# Nanobody replacements against the molybdopterin synthase sulfur carrier subunit

The target was the molybdopterin synthase sulfur carrier subunit, a small protein that delivers sulfur during molybdenum cofactor synthesis.

Target sequence: MIKVLFFAQIREIIGESSLELQAQGQSISELLRNLSQRNSRFALALQDKKVLCSVNKVLVDELYIIQDGDEVAFFPPVTGG

Starting nanobody: DVQLVESGGGSVQAGGSLRLSCAASGKTLSDYLYGWFRQAPGKEREGVAAGLEKYDVRYYADSVKGRFTVSLDNAENTVYLQMNSLKPEDTALYYCAASSSLGLRYKRAKGYDYWGQGTQVTVSS

The predicted pose of the binder on its target:
């Protein structure tokens, strides 16, 4: 099991702050695809890798392979204007 | 817009330390993804370290993890790269970069909107 956290605008669009799910062995890219298929709010919030991702407070890219017990967080980059 | 100016490069013996600075103007970097890249002659520009201060997250390339530290001084609007235990293979032109829109490709130079001119680091054996 892993815990997925949603912050800021992503949390607001999805309407949830966290989920628990089984994703060990998936890449971040695969996780994003699977989350985006849950409903239209998830699809909108997580669209096309326009989000930043961390695992246990370390920024990761889409190729990171999720481990059991990971805390995965998604947050938007802050726009400069 | 954001303007970035690096400083602090120089020559140092292997095992030494340097601290690079990246002074920003125009906008505060606390709301930006900031990063350091380097390019050695004949090689592609590679990501070294990145940070997003708002969410207290950092990234370090495996080749520098444990030796380099990236940080932001909000009061001075300046990003630092502290480089310890330097090796000859760290010799490169180091660039500061920033982005407000970069997603999962924070390691890739393509996704950064703002760049400094670069500062040379030379590590002799």
């Amino acid at each position: 099991m892993i815990k997925v956290l949603f912050f800021a605008q992503i949390r607001e669009i999805i309407g949830e702050s966290s989920l628990e799910l089984q994703a060990q062995g998936q890449s971040i890219s695969e996780l994003l695809r699977n989350l985006s298929q849950r409903n239209s709010r998830f699809a909108l919030a997580l669209q096309d890798k326009k989000v930043l991702c961390s695992v246990n407070k370390v920024l990761v890219d889409e190729l990171y392979i999720i481990q059991d017990g990971d805390e995965v967080a998604f947050f938007p980059p802050v726009t400069g204007g | 817009d954001v303007q970035l100016v690096e400083s602090g490069g120089g020559s140092v013996q292997a095992g030494g330390s340097l601290r690079l600075s990246c002074a920003a103007s125009g906008k505060t970097l606390s709301d930006y993804l900031y990063g350091w890249f380097r390019q050695a002659p004949g090689k592609e520009r590679e990501g070294v370290a990145a940070g997003l201060e708002k969410y207290d997250v950092r990234y370090y390339a495996d080749s520098v993890k444990g030796r380099f530290t990236v940080s932001l001084d909000n009061a001075e609007n300046t990003v630092y790269l502290q480089m310890n235990s330097l090796k000859p293979e760290d010799t490169a032109l180091y660039y500061c970069a920033a982005s407000s829109s970069l997603g999962l490709r924070y390691k890739r130079a393509k996704g950064y909107d703002y760049w400094g001119q670069g500062t040379q680091v030379t590590v002799s054996s």

The site comprised target strand residues F7, L52, S54 and F75, and loop residues A8, K49–V51, K57–D61 and P76–G80. Numbering runs sequentially along each chain, without an antibody scheme.

All structures and outcomes here came from computation, and none was checked by experiment. Each mutant was compared with the working design, the best so far, and its replacements were carried forward only if it did better.

## Y55V

With Y55V in CDR2, the binder was predicted to underperform the starting design. Valine removed an aromatic ring, but neither binder could be placed reliably on the target, so contacts offered no explanation.

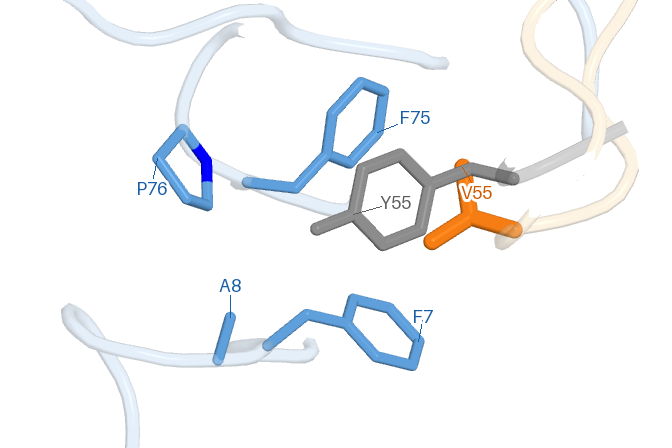
Y55V near target F7, A8, F75 and P76, with the old side chain gray, the new one orange and target residues blue. These views use one predicted model apiece and draw its polar contacts as dashes; the text goes by what most predictions agree on, which may be fewer bonds.

## V57W

V57W in CDR2 plausibly worsened binding, according to the model. Tryptophan needs far more room than valine, though the uncertain placement left any crowding unconfirmed.

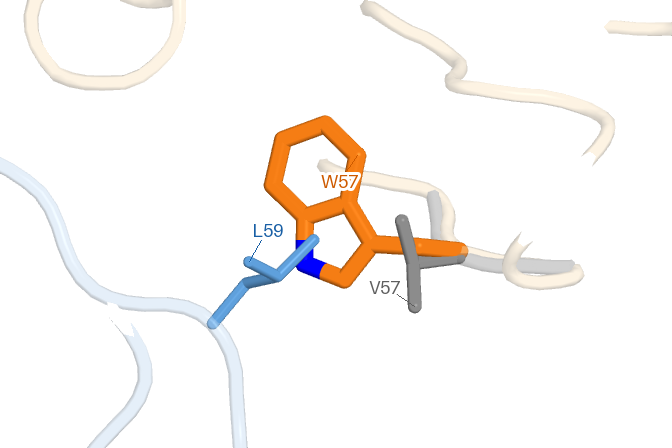
V57W near target L59, with the old binder laid onto the new pose.

## R105Y+Y106E

With R105Y+Y106E, the binder was expected to bind less tightly. CDR3 lost a positive charge and gained a negative one, but no dependable complex emerged to show what mattered.

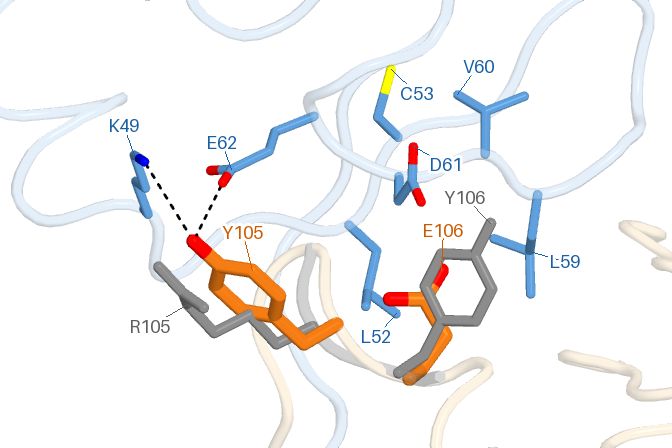
R105Y+Y106E near target K49, L52 and L59–E62.

## D31E+K107I

D31E+K107I was expected to leave affinity about the same. It lengthened a CDR1 acid and made a CDR3 lysine hydrophobic, with the binding mode still unresolved.

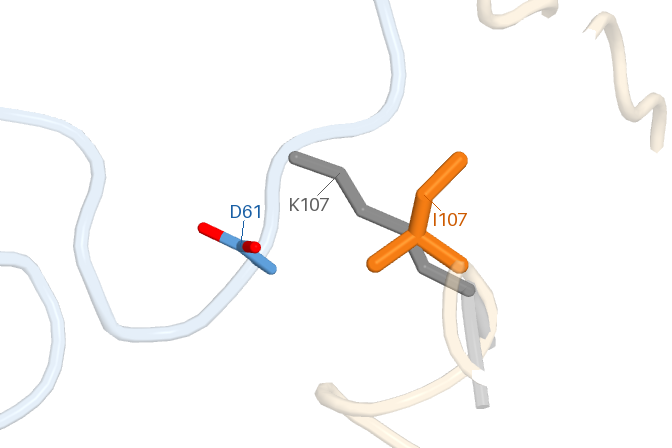
K107I near target D61.

## Y55S+K107P

With Y55S+K107P in place, the binder was predicted to fall behind the working design. CDR2 again lost its ring and proline constrained CDR3, but there were no trustworthy contacts to compare.

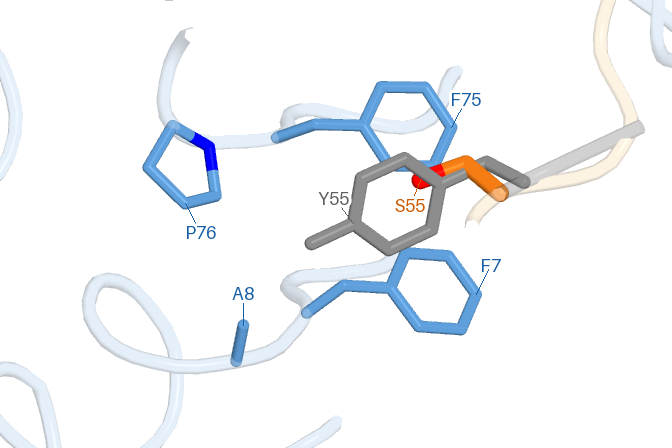
Y55S near target F7, A8, F75 and P76.

## D56E+S100G

Modelled binding was roughly unchanged by D56E+S100G. A longer CDR2 acid and a more flexible CDR3 backbone left the binder's position unsettled.

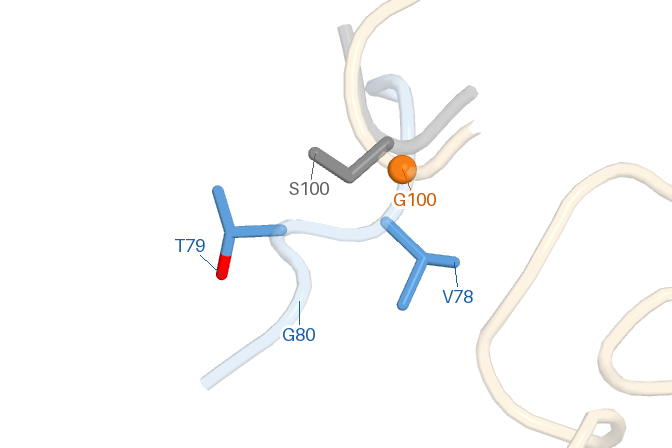
S100G near target V78, T79 and G80.

## S101R

With S101R in CDR3, the binder was expected to bind more tightly, and this became the working design. A credible complex appeared for the first time, with arginine resting against target T79. Its long side chain may have reached the target's C-terminal tail more readily than serine.

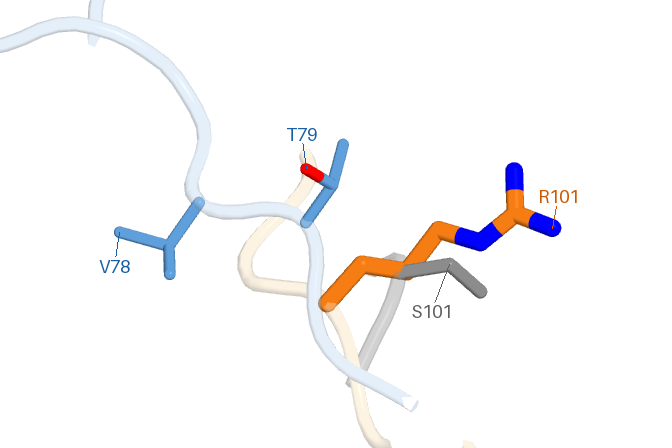
S101R near target V78 and T79, with the old binder laid onto the new pose.

## R58K

R58K in CDR2 was expected to leave affinity essentially intact. Both residues formed backbone-to-backbone hydrogen bonds with target K57 and L59, which need no particular side chain. Binder V57 gained contact with target S54, without evident benefit.

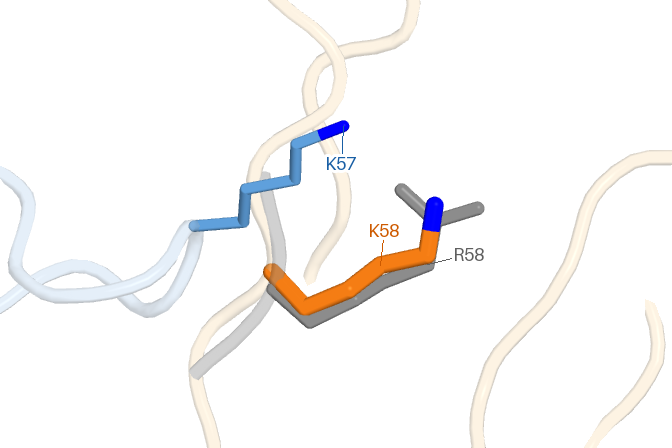
R58K near target K57.

## R58V+Y106W

With R58V+Y106W in place, the binder was predicted to outbind the working design, and both replacements were kept. Valine preserved the backbone bonds to target K57 and L59. In CDR3, tryptophan retained tyrosine's packing against target L52 and L59 and its hydrogen bond to the V60 backbone, while also packing against V60. The larger ring may have covered this hydrophobic patch better, though neither replacement was tested alone.

Elsewhere, binder D31 gained contact with target V78, and binder L104 with target I28 and L32. Binder Y59 drew back from target L59, and binder L102 from target L52 and F75.

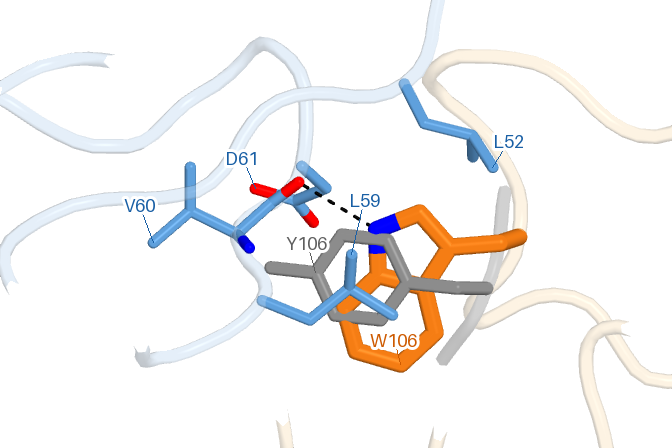
Y106W near target L52, L59, V60 and D61, with the old binder laid onto the new pose.

## Y59F+S100G

Y59F+S100G made modelled binding much worse, and the complex became unreliable. Binder Y59 in CDR2 had only grazed target L59, and binder S100 in CDR3 had only grazed the tail, so direct contacts explained little. Either might have supported loop shape.

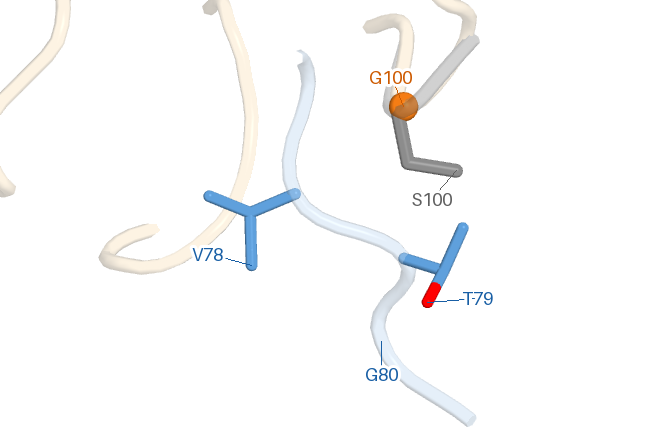
S100G near target V78, T79 and G80, with the mutant laid onto the earlier design's pose.

## L102Y+L104P

With L102Y+L104P in CDR3, the binder was expected to bind far more tightly, making this the working design. Binder L102 had merely brushed target L52 and P77, whereas tyrosine packed against L52 and V78 and formed a backbone-to-backbone hydrogen bond with V78. Binder L104 had contacted target I28, L32, V51 and E62, with a backbone bond to V51; proline lay against K50 instead.

The binder shifted, losing its D31 contact with target V78, its R105 salt bridge to target E62 and its W106 hydrogen bond to target V60. A firmer hold on the tail and a stiffer loop may have outweighed these losses, but the two contributions could not be separated.

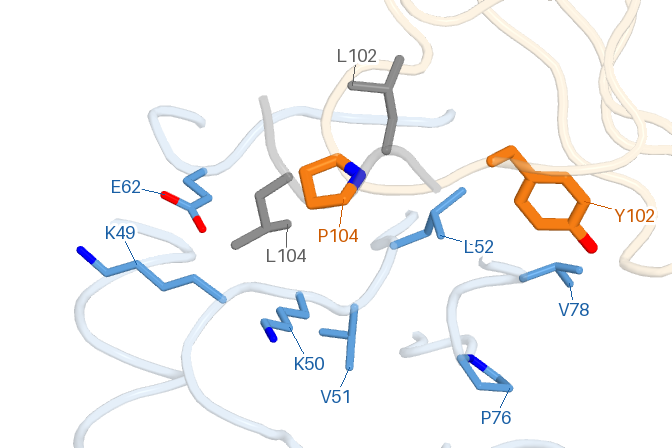
L102Y+L104P near target K49–L52, E62, P76 and V78.

## D56V+R101L

D56V+R101L was expected to lower affinity sharply. Valine lost the aspartate's salt bridge to target K57, and leucine only skimmed target P77–T79, where arginine had packed against T79. Binder Y102 also lost its backbone bond to target V78, suggesting a loosened hold on the tail.

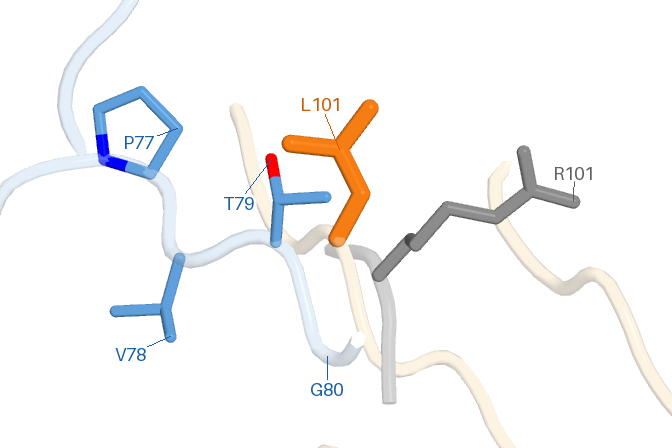
R101L near target P77–G80.

## Y102M

With Y102M in place, the binder was predicted to fall far short of the working design. Methionine kept the packing and backbone bond at target V78, but both it and binder W106 lost contact with target L52. The flexible chain seemed a poor substitute for a broad ring there.

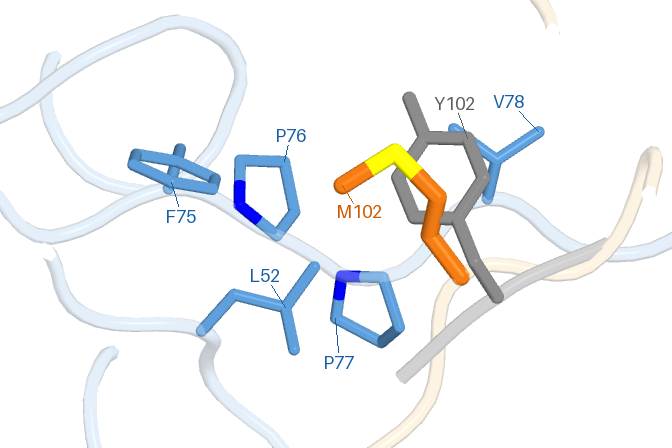
Y102M near target L52 and F75–V78.

## D56S+Y102F

Binding was computed to be much worse with D56S+Y102F. Serine gave up the salt bridge to target K57. Phenylalanine kept tyrosine's contacts and added target L59, so the visible loss was the charge pair, although the ring's hydroxyl was also gone.

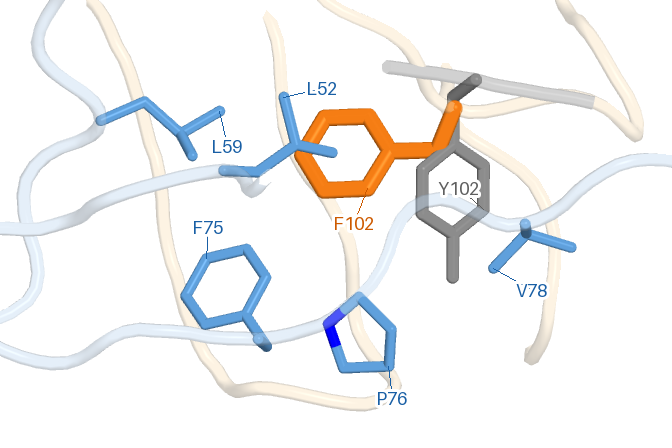
Y102F near target L52, L59, F75, P76 and V78.

## Y102H

With Y102H, the binder was expected to bind far less tightly. Histidine still packed against target L52 and V78, but a side-chain hydrogen bond to the V78 backbone replaced the backbone pairing. Binder Y32 and S100 gained contacts with target G80, while binder Y55 lost target F7. The smaller, more polar ring may have seated the loop differently.

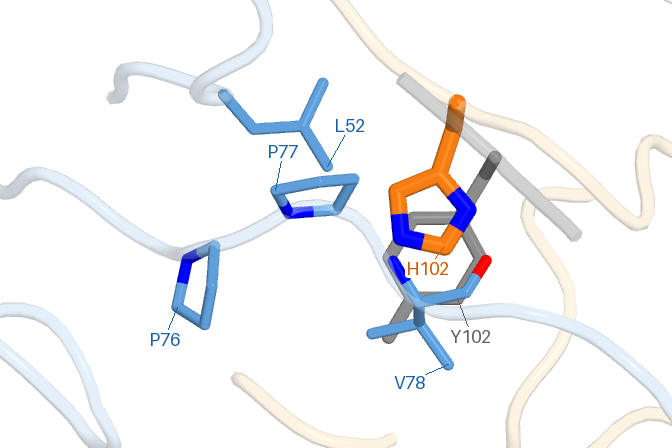
Y102H near target L52 and P76–V78.

## D56S

D56S alone was expected to leave affinity about intact, despite losing the salt bridge to target K57. This pointed to Y102F as the liability in D56S+Y102F, implying a role for the hydroxyl that the contacts did not reveal. It also cast suspicion on R101L in D56V+R101L, though valine might behave differently from serine.

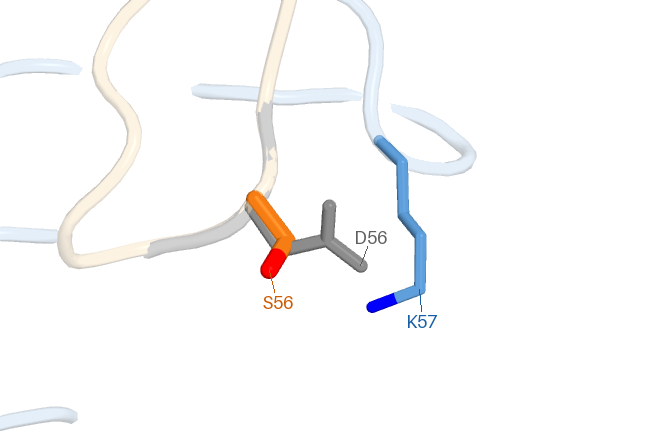
D56S near target K57.

## Y55W+Y102T

With Y55W+Y102T in place, the binder was predicted to underperform the working design by a wide margin. Tryptophan contacted target F75 and P76, where tyrosine had contacted F7 and F75. Threonine kept Y102's contacts and added a hydrogen bond to the target V78 backbone.

Binder Y32 gained target G80, but binder P104 lost target K50 and binder W106 lost target L52. Either replacement could have disturbed the packing.

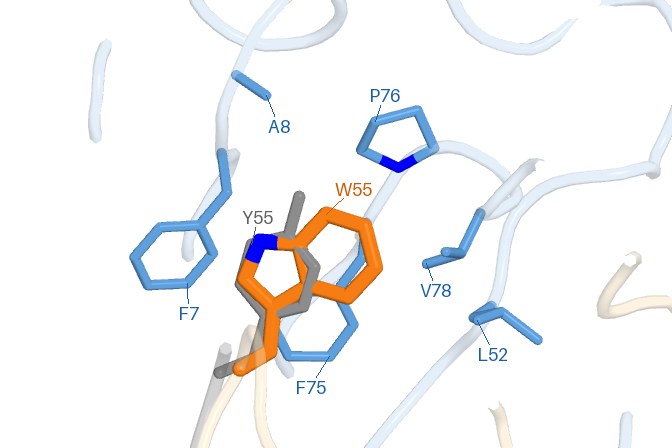
Y55W near target F7, A8, L52, F75, P76 and V78.

## V57F

V57F greatly worsened modelled binding and left the binder without a dependable placement. Valine had nestled among target S54, K57, L59 and F75. Together with V57W, this suggested too little room for an aromatic ring.

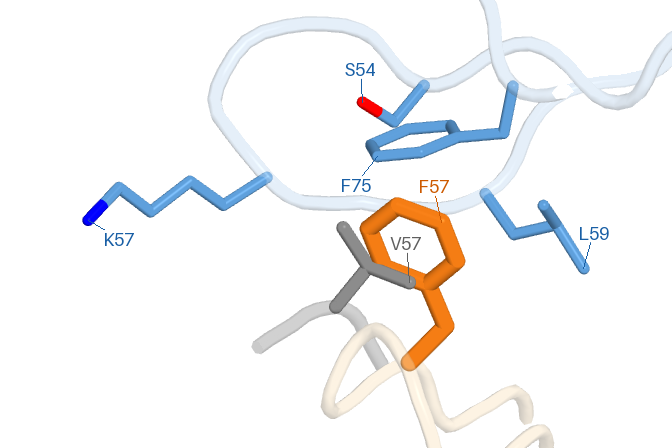
V57F near target S54, K57, L59 and F75.

## Final design and target preferences

The best design carried R58V+S101R+L102Y+L104P+Y106W. It was predicted to bind far better than the start, with moderate confidence in the interface.

Final sequence: DVQLVESGGGSVQAGGSLRLSCAASGKTLSDYLYGWFRQAPGKEREGVAAGLEKYDVVYYADSVKGRFTVSLDNAENTVYLQMNSLKPEDTALYYCAASSRYGPRWKRAKGYDYWGQGTQVTVSS

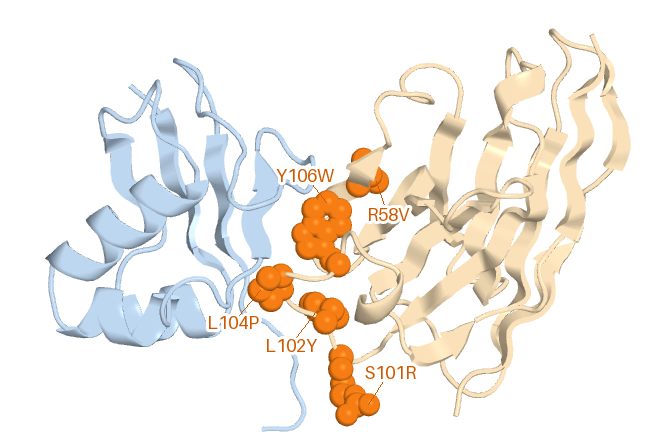
The final complex, with the target pale blue, the binder pale orange and side chains differing from the start as orange spheres.

In binder CDR3, the predictions favored a long arginine at 101 against target T79, and tyrosine at 102 against target L52 and V78, with a backbone bond to V78. P104 against target K50 and a broad W106 over target L52, L59 and V60 completed the packing, though each arrived with another replacement. Binder K107 formed a salt bridge with target D61, of uncertain importance.

In binder CDR2, the predictions favored tyrosine at 55 against target F7 and F75, and a compact valine at 57. Position 58 bonded to target K57 and L59 through its backbone and accepted varied side chains, while the binder D56 salt bridge appeared dispensable.

The predictions argued chiefly against aromatic bulk at binder position 57 and against exchanging Y102, even for phenylalanine.